User: The target is the plasmid stabilization system protein ParE from Rhodobacterales.

Target sequence: MAAYHLTVSAEADVVGIWQYTAGTWSEAQAQIYHAELQTCFSRLAAGPFRSFEDVAPGLRSCRVGRHVVFWLAAAGEVPQVIAVLHERMDIFSRLADRLKATK

Starting nanobody, numbered sequentially along the chain: QVQLVESGGGLVQAGGSLRLSCAASGSSISDYLVGWYRQAPGKQRDFLAVIDFDGRTNYADSVKGRFTISRDNAKNTAYLQMNSLKVEDTAVYYCAADDLDTDASPYWGQGTQVTVSS

The two are predicted to dock like this:
């Protein structure tokens, strides 16, 4: 049983980060950053987080490098990662779109 | 936004050394991946070296063992130490900084010419 689940949109975010980093810098650099993201994902259930309950029930975030991971926490379920967004993006606009897609 | 200015290029004999500098302004260089590329006439821009947020480095095979990337966050400057230079190293050398925003290109310097004579 996986420790987390990525939505289609969250998976696209992760692939996009990898493709950009590998294409711009190197595959080695992309693999290092990707491993940091995967480590973060595997620890979401038990790790520290910032709550966004005022935005959506169970919505949480944590920071990895220059990105913020957003997931939905629900009792009896593994974390559902809905977005991995760069800290300079318009996070709330993008997050609103992602929350609509998960409903 | 970060602005980058390269310096330290010039003419050097094969076997010689140069140290390039990449001075940053407008933002702290510590917020970025920093790297070096070069472009010889008629060729595509080639990756050489990168130093990440945590100081980890990666090099292109063609320069591994000869080139060393470093940075000094207190001076807001990155460096490329180039040893055992070859005629094939002749190019315009570019510094680049990137915070991995996939919606934006890396920030580039204007370039500095390195010419290696035999």
């Amino acid at each position: 049983m996986a420790a987390y689940h990525l939505t289609v949109s969250a998976e696209a975010d992760v692939v996009g980060i990898w493709q950009y980093t590998a294409g711009t810098w190197s595959e080695a650099q992309a693999q290092i950053y990707h491993a940091e993201l995967q480590t973060c994902f595997s620890r979401l259930a038990a790790g520290p987080f910032r709550s966004f309950e005022d935005v959506a029930p169970g919505l949480r975030s944590c920071r990895v490098g220059r990105h913020v991971v957003f997931w939905l926490a629900a009792a009896g379920e593994v974390p559902q990662v809905i977005a991995v967004l760069h800290e300079r993006m318009d996070i709330f606009s993008r997050l609103a779109d992602r929350l609509k897609a998960t409903k | 936004q970060v602005q980058l200015v390269e310096s330290g290029g010039g003419l050097v004999q094969a076997g010689g050394s140069l140290r390039l500098s990449c001075a940053a302004s407008g933002s702290s260089i510590s917020d970025y991946l920093v790297g070096w590329y070069r472009q010889a006439p008629g060729k595509q821009r080639d990756f050489l070296a990168v130093i990440d947020f945590d100081g980890r480095t990666n090099y292109a095979d063609s320069v591994k063992g000869r080139f060393t990337i470093s940075r000094d966050n207190a001076k807001n400057t990155a460096y490329l130490q180039m040893n055992s230079l070859k005629v094939e190293d002749t190019a315009v050398y570019y510094c680049a900084a990137d915070d991995l925003d996939t919606d934006a290109s890396p920030y580039w310097g204007q370039g500095t010419q390195v010419t290696v004579s035999s």

Model: All structures and binding effects here are computed predictions rather than laboratory measurements.

User: True or false: compared with the starting nanobody, Gly35Asp changes binding very little.

Model: False; predicted binding deteriorates. Gly35 in CDR1 just grazes target Trp25, and with aspartate no reliable binding arrangement emerges. There is probably little room for a charged side chain beside that ring.

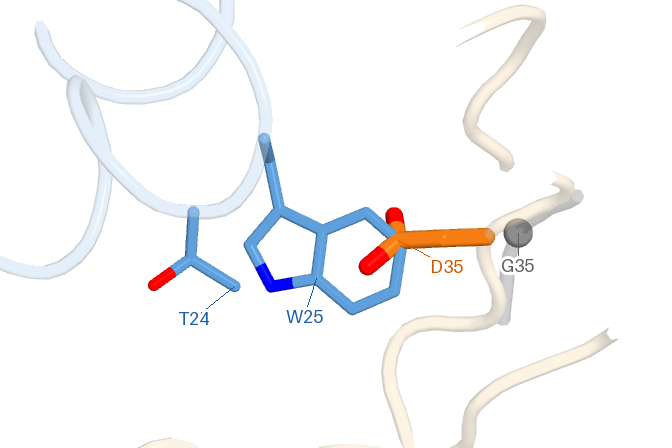
Gly35Asp overlaid on the earlier pose near target Thr24 and Trp25, with the old residue gray, the new orange and the target's blue. Only one of the repeated predictions is pictured each time, with dashes for its possible hydrogen bonds; the discussion ignores those that don't recur across predictions.

User: Does Asp98Tyr improve complementarity at the interface?

Model: No, modelled binding worsens. Asp98 in CDR3 lies against target Tyr20 and Trp25 and hydrogen-bonds to both. The candidate cannot be placed confidently, suggesting that bulky tyrosine cannot replace this compact hydrogen-bond acceptor.

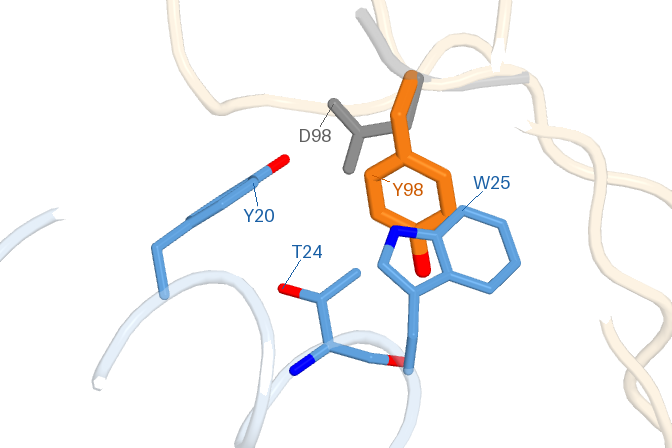
Asp98Tyr overlaid on the earlier pose, with target Tyr20, Thr24 and Trp25.

User: Rate Leu100Gly as positive, negative or null for affinity.

Model: Negative, by prediction. Leu100 in CDR3 nestles against target Tyr20, Thr21 and Tyr33. Glycine removes that hydrophobic side chain, which may explain why the complex becomes uncertain.

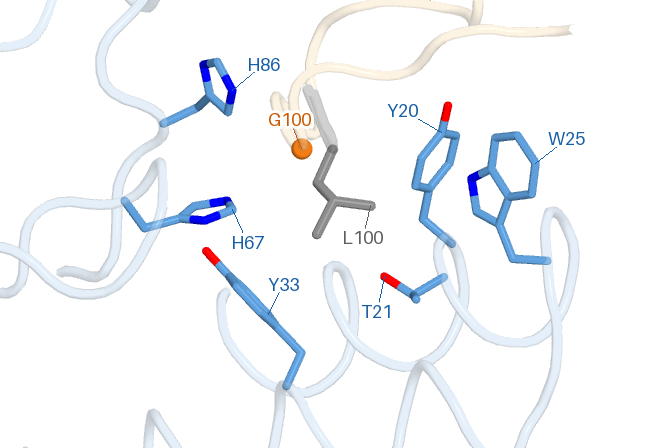
Leu100Gly overlaid on the earlier pose, with target residues including Tyr20, Thr21 and Tyr33.

User: True or false: Arg56Ser makes little difference to binding.

Model: False; predicted binding improves greatly, and this candidate becomes the incumbent. Arg56 in CDR2 touches target Ile32 and forms a salt bridge with Glu36, whereas serine makes no lasting contact. Elsewhere, binder Phe53 gains packing against target Tyr33, and binder Asn58 a hydrogen bond to target Ser26. The smaller residue may let CDR2 settle better, even though binder Asp31 loses a backbone hydrogen bond to target Arg66 and binder Asp52 approaches the like-charged Glu36.

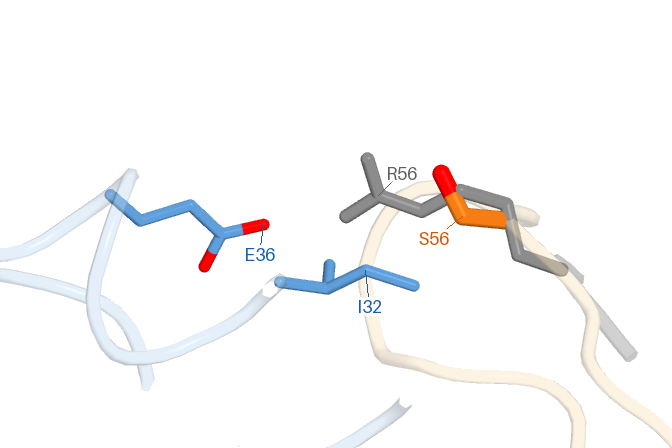
Arg56Ser, with target Ile32 and Glu36.

User: Does Leu33Tyr/Asp101Asn improve complementarity?

Model: Yes, computed binding improves, and both mutations are kept. In CDR1, tyrosine retains leucine's contacts with target Trp25 and Gln29 and also reaches Thr21. In CDR3, asparagine stays against target His86 but gives up aspartate's salt bridge to Arg88. Binder Asp52 is no longer near target Glu36, while binder Asn58 loses contacts with target Ala28 and Gln29. Broader packing and less repulsion may help, but neither mutation can be credited alone.

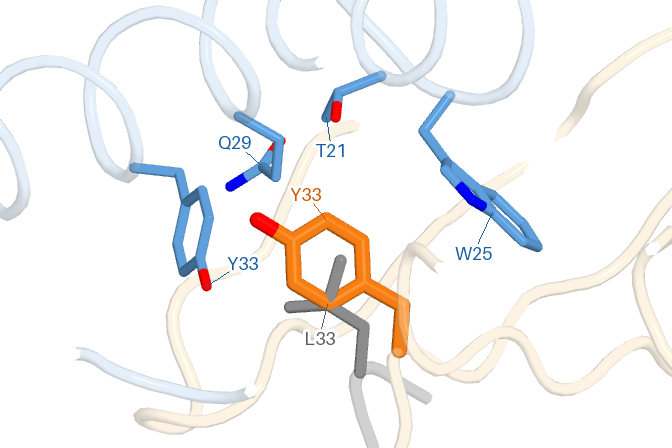
Leu33Tyr, with target Thr21, Trp25, Gln29 and Tyr33.

User: Rate Phe53Arg/Leu100Val for affinity.

Model: Strongly negative, by prediction. In the incumbent, Phe53 rests on target Tyr33 and Arg66, and Leu100 on target Tyr20, Thr21 and Tyr33. The candidate has no dependable placement. Arginine may repel Arg66 and valine may be too short, though their effects cannot be separated.

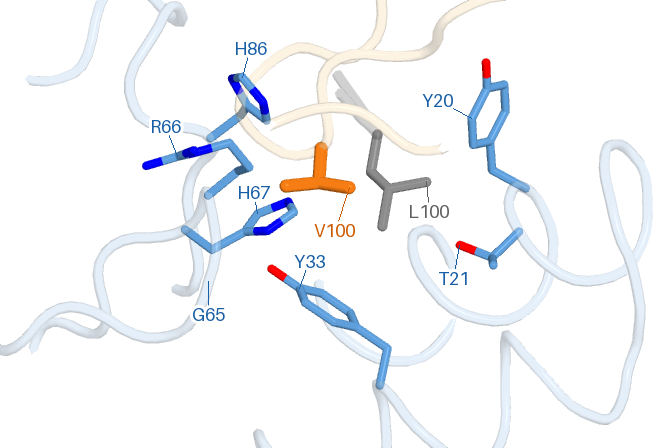
Leu100Val overlaid on the earlier pose, with target residues including Tyr20, Thr21, Tyr33 and Arg66.

User: True or false: compared with the incumbent, Val50Tyr/Asn58Tyr changes binding very little.

Model: False; modelled binding deteriorates sharply. In CDR2, Val50 sits against target Trp25 and Gln29, and Asn58 against target Ser26. With two tyrosines no convincing complex forms, perhaps because one or both rings crowd this patch.

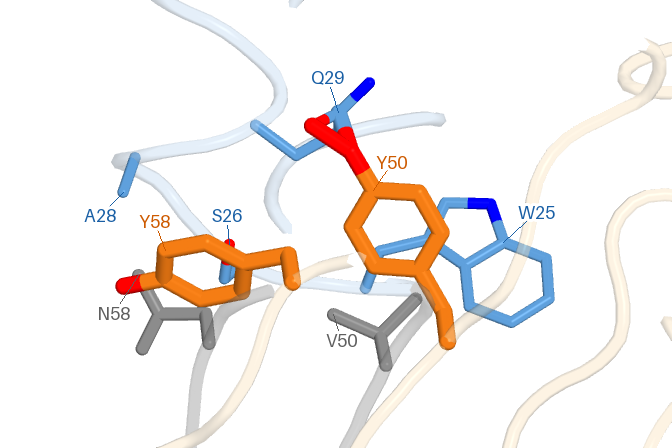
Val50Tyr/Asn58Tyr, with target Trp25, Ser26, Ala28 and Gln29.

User: Does Asp103Leu improve the fit?

Model: No, predicted binding is much worse. Asp103 in CDR3 touches target Met89 and forms a salt bridge with Arg94. Leucine leaves the binding mode unresolved, probably because it cannot pair with that positive charge.

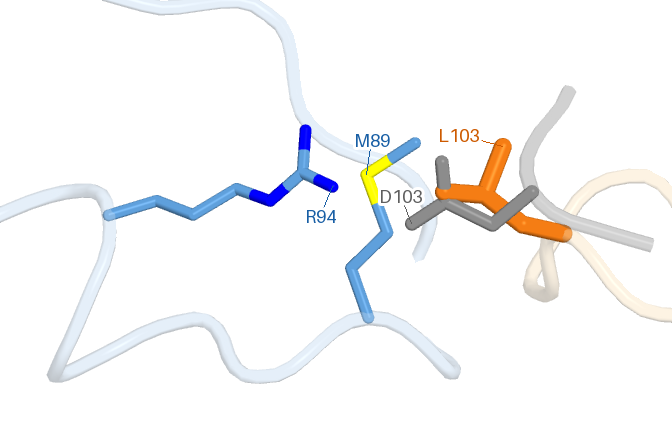
Asp103Leu overlaid on the earlier pose, with target Met89 and Arg94.

User: Is Asp52Tyr/Asp54Tyr positive, negative or null for affinity?

Model: It is expected to be strongly negative. Binder position 52 stays against target Gln29, but its hydrogen bond switches from Gln29 to Ser26. Binder Tyr54 removes a like charge near target Glu36, yet only skims Glu36 and Gly65. Binder Tyr33 and Leu100 both lose target Thr21, and binder Phe47 loses target Trp25, so the added bulk seems to disturb packing well beyond CDR2.

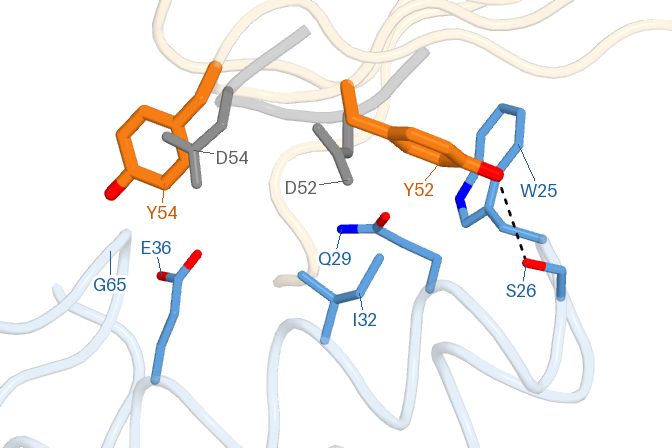
Asp52Tyr/Asp54Tyr, with target residues including Ser26, Gln29, Glu36 and Gly65.

User: True or false: Ala104Gly changes binding very little.

Model: False; computed binding improves, making this the new incumbent. Both alanine and glycine at this CDR3 position merely brush target Tyr20, so the contacts do not explain the gain. Glycine might allow a more relaxed loop backbone.

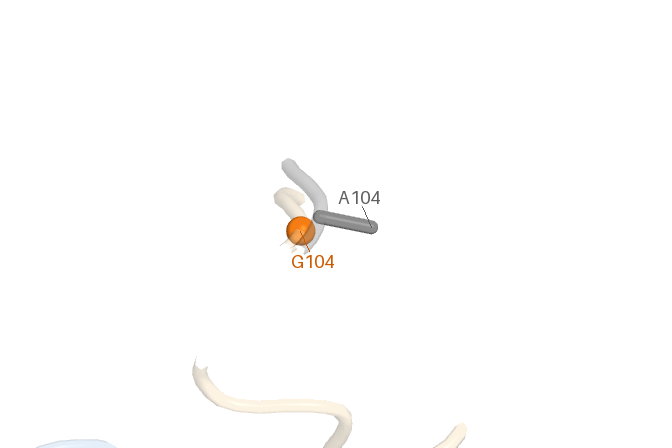
Ala104Gly, with no target residue close enough to draw.

User: Does Asn58Ala improve complementarity?

Model: No, predicted binding worsens. Binder Asn58 leans on target Ser26, while alanine makes only glancing contact with Ser26 and Gln29. A methyl group is probably too small for this polar patch.

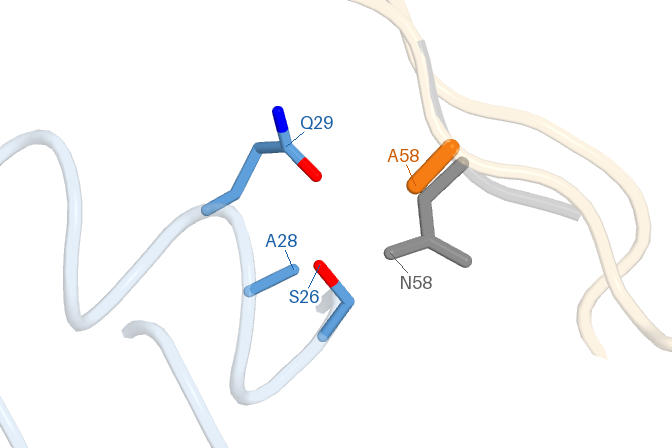
Asn58Ala, with target Ser26, Ala28 and Gln29.

User: Rate Phe53Met for affinity.

Model: Negative, as modelled. Methionine keeps phenylalanine's contact with target Arg66 but loses target Tyr33, and binder Asp31 slips off Arg66. A flat ring appears to span the two target residues better than a flexible chain.

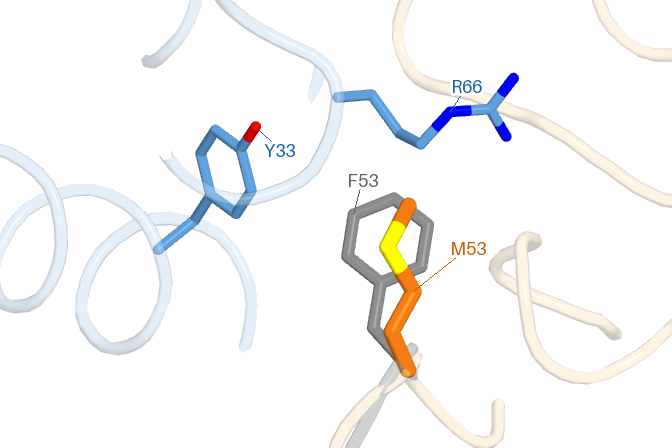
Phe53Met, with target Tyr33 and Arg66.

User: True or false: on the present incumbent, Leu100Gly has little effect.

Model: False; predicted binding deteriorates severely. Without leucine against target Tyr20, Thr21 and Tyr33, the nanobody's placement is again uncertain. The mutations retained so far apparently cannot compensate.

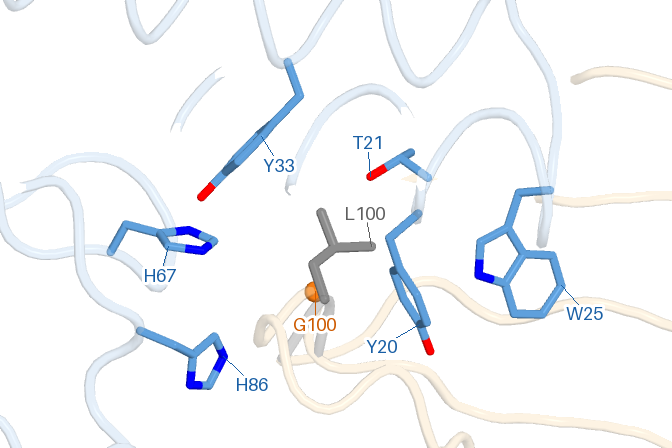
Leu100Gly overlaid on the incumbent's pose, with target residues including Tyr20, Thr21 and Tyr33.

User: Does Gly35Asp improve the fit of this incumbent?

Model: No, modelled binding is far worse. Glycine still lies at the edge of target Trp25, and aspartate again yields no trustworthy complex, consistent with crowding or the cost of burying a charge.

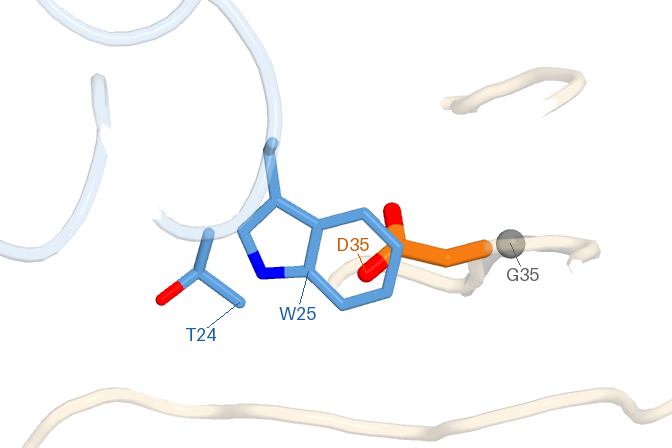
Gly35Asp overlaid on the incumbent's pose, with target Thr24 and Trp25.

User: Rate Asp54Asn/Asn58Tyr for affinity.

Model: Strongly negative, by prediction. Binder Asp54 sits near target Glu36 and binder Asn58 against target Ser26, but the candidate has no settled arrangement. Neutralizing Asp54 should ease repulsion, so suspicion falls on Asn58Tyr, which also appears in an earlier unfavorable pair. Neither pair isolates it.

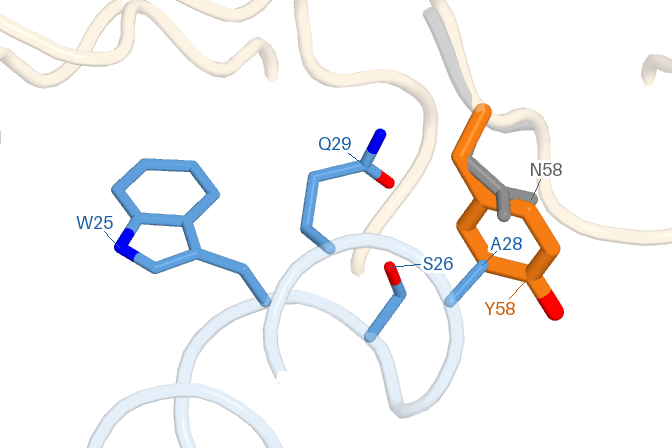
Asn58Tyr overlaid on the earlier pose, with target Trp25, Ser26, Ala28 and Gln29.

User: True or false: Asp103Ile/Tyr107Glu changes binding very little.

Model: False; computed binding falls steeply. Isoleucine loses the salt bridge to target Arg94 and hardly reaches it or Met89. Glutamate gives up binder Tyr107's faint contact with target Arg88. Binder Asn58 shifts from target Ser26 to Gln29, while binder Asp52 and Ala96 lose packing against target Gln29 and Trp25, respectively. The missing salt bridge is a plausible cause, given Asp103Leu, although Tyr107Glu may contribute.

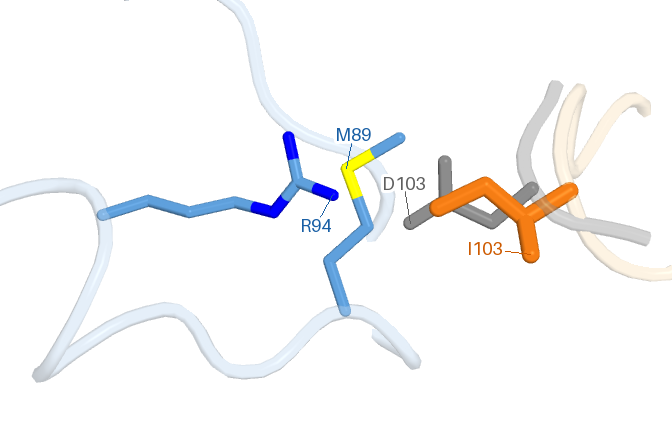
Asp103Ile, with target Met89 and Arg94.

User: Does Gly35Lys improve complementarity?

Model: No, predicted binding worsens greatly. The nanobody adopts a different pose, taking position 35 from beside target Trp25 to lie against target Phe92, near the like-charged Arg50. Like aspartate, lysine probably cannot be accommodated at the original site.

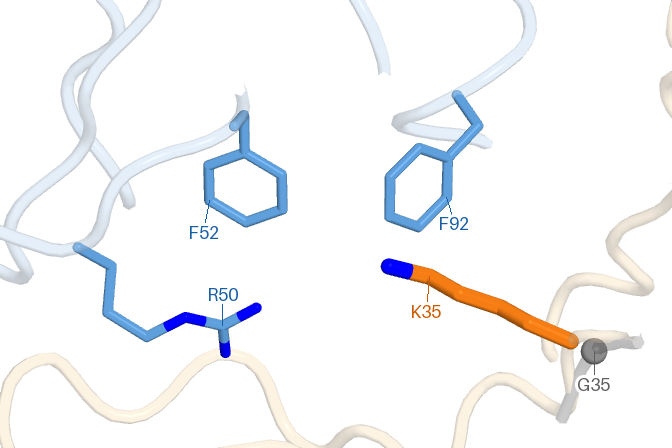
Gly35Lys, with the old binder overlaid on the new pose beside target Arg50, Phe52 and Phe92.

User: Rate Tyr107Arg for affinity.

Model: Negative, as modelled. Tyr107 in CDR3 lightly touches target Arg88, whereas arginine holds no stable contact, and binder Asn58 loses its packing against target Ser26. Repulsion from Arg88 is possible, but the contacts do not establish it.

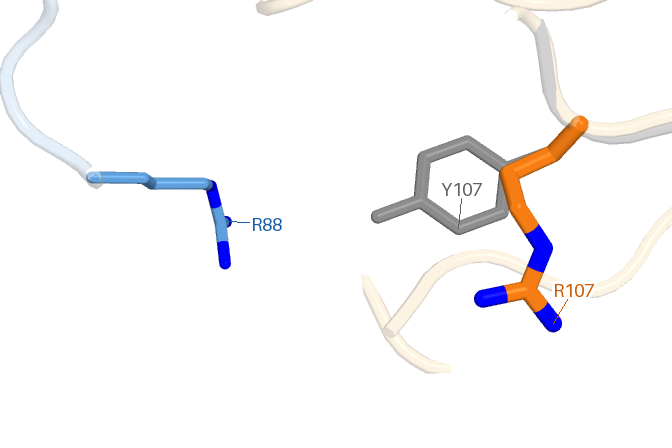
Tyr107Arg, with target Arg88.

User: Which design is best overall?

Model: The incumbent carrying Leu33Tyr/Arg56Ser/Asp101Asn/Ala104Gly. Its interface is confidently modelled, and it is predicted to bind far better than the starting nanobody.

Final sequence: QVQLVESGGGLVQAGGSLRLSCAASGSSISDYYVGWYRQAPGKQRDFLAVIDFDGSTNYADSVKGRFTISRDNAKNTAYLQMNSLKVEDTAVYYCAADDLNTDGSPYWGQGTQVTVSS

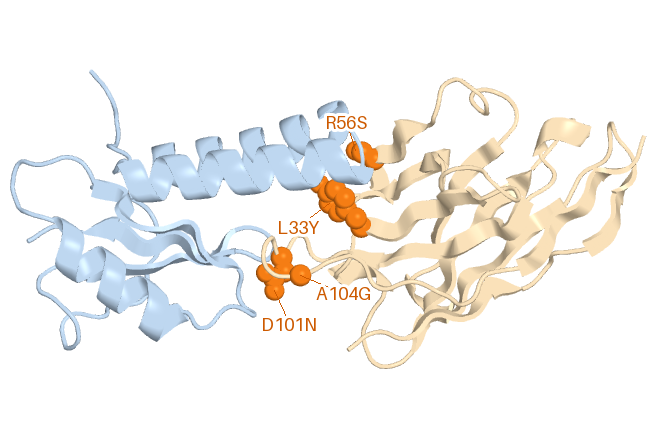
The whole final complex, with the target pale blue, the binder pale orange and side chains that differ from the start as orange spheres.

User: What does this target want from a binder?

Model: The predictions favor a CDR3 with a compact acceptor, Asp98, for target Tyr20 and Trp25, and hydrophobic Leu100 for target Tyr20, Thr21 and Tyr33. Its acidic Asp99 and Asp103 pair with target Arg88 and Arg94, respectively. Binder Tyr33, Tyr37, Phe47, Val50 and Ala96 surround target Trp25 with aromatic and nonpolar surface, though these, like Asp99, are not tested singly.

In CDR2, they favor aromatic Phe53 across target Tyr33 and Arg66, with modest polar residues, Asp52 and Asn58, at target Gln29 and Ser26. Small residues suit binder positions 56 and 104, even at the price of Arg56's salt bridge.

They disfavor charged side chains at binder position 35, removing the side chain at 100, hydrophobic replacements at 103, tyrosine at 98, arginine at 107 and the pairs of tyrosines tried in CDR2.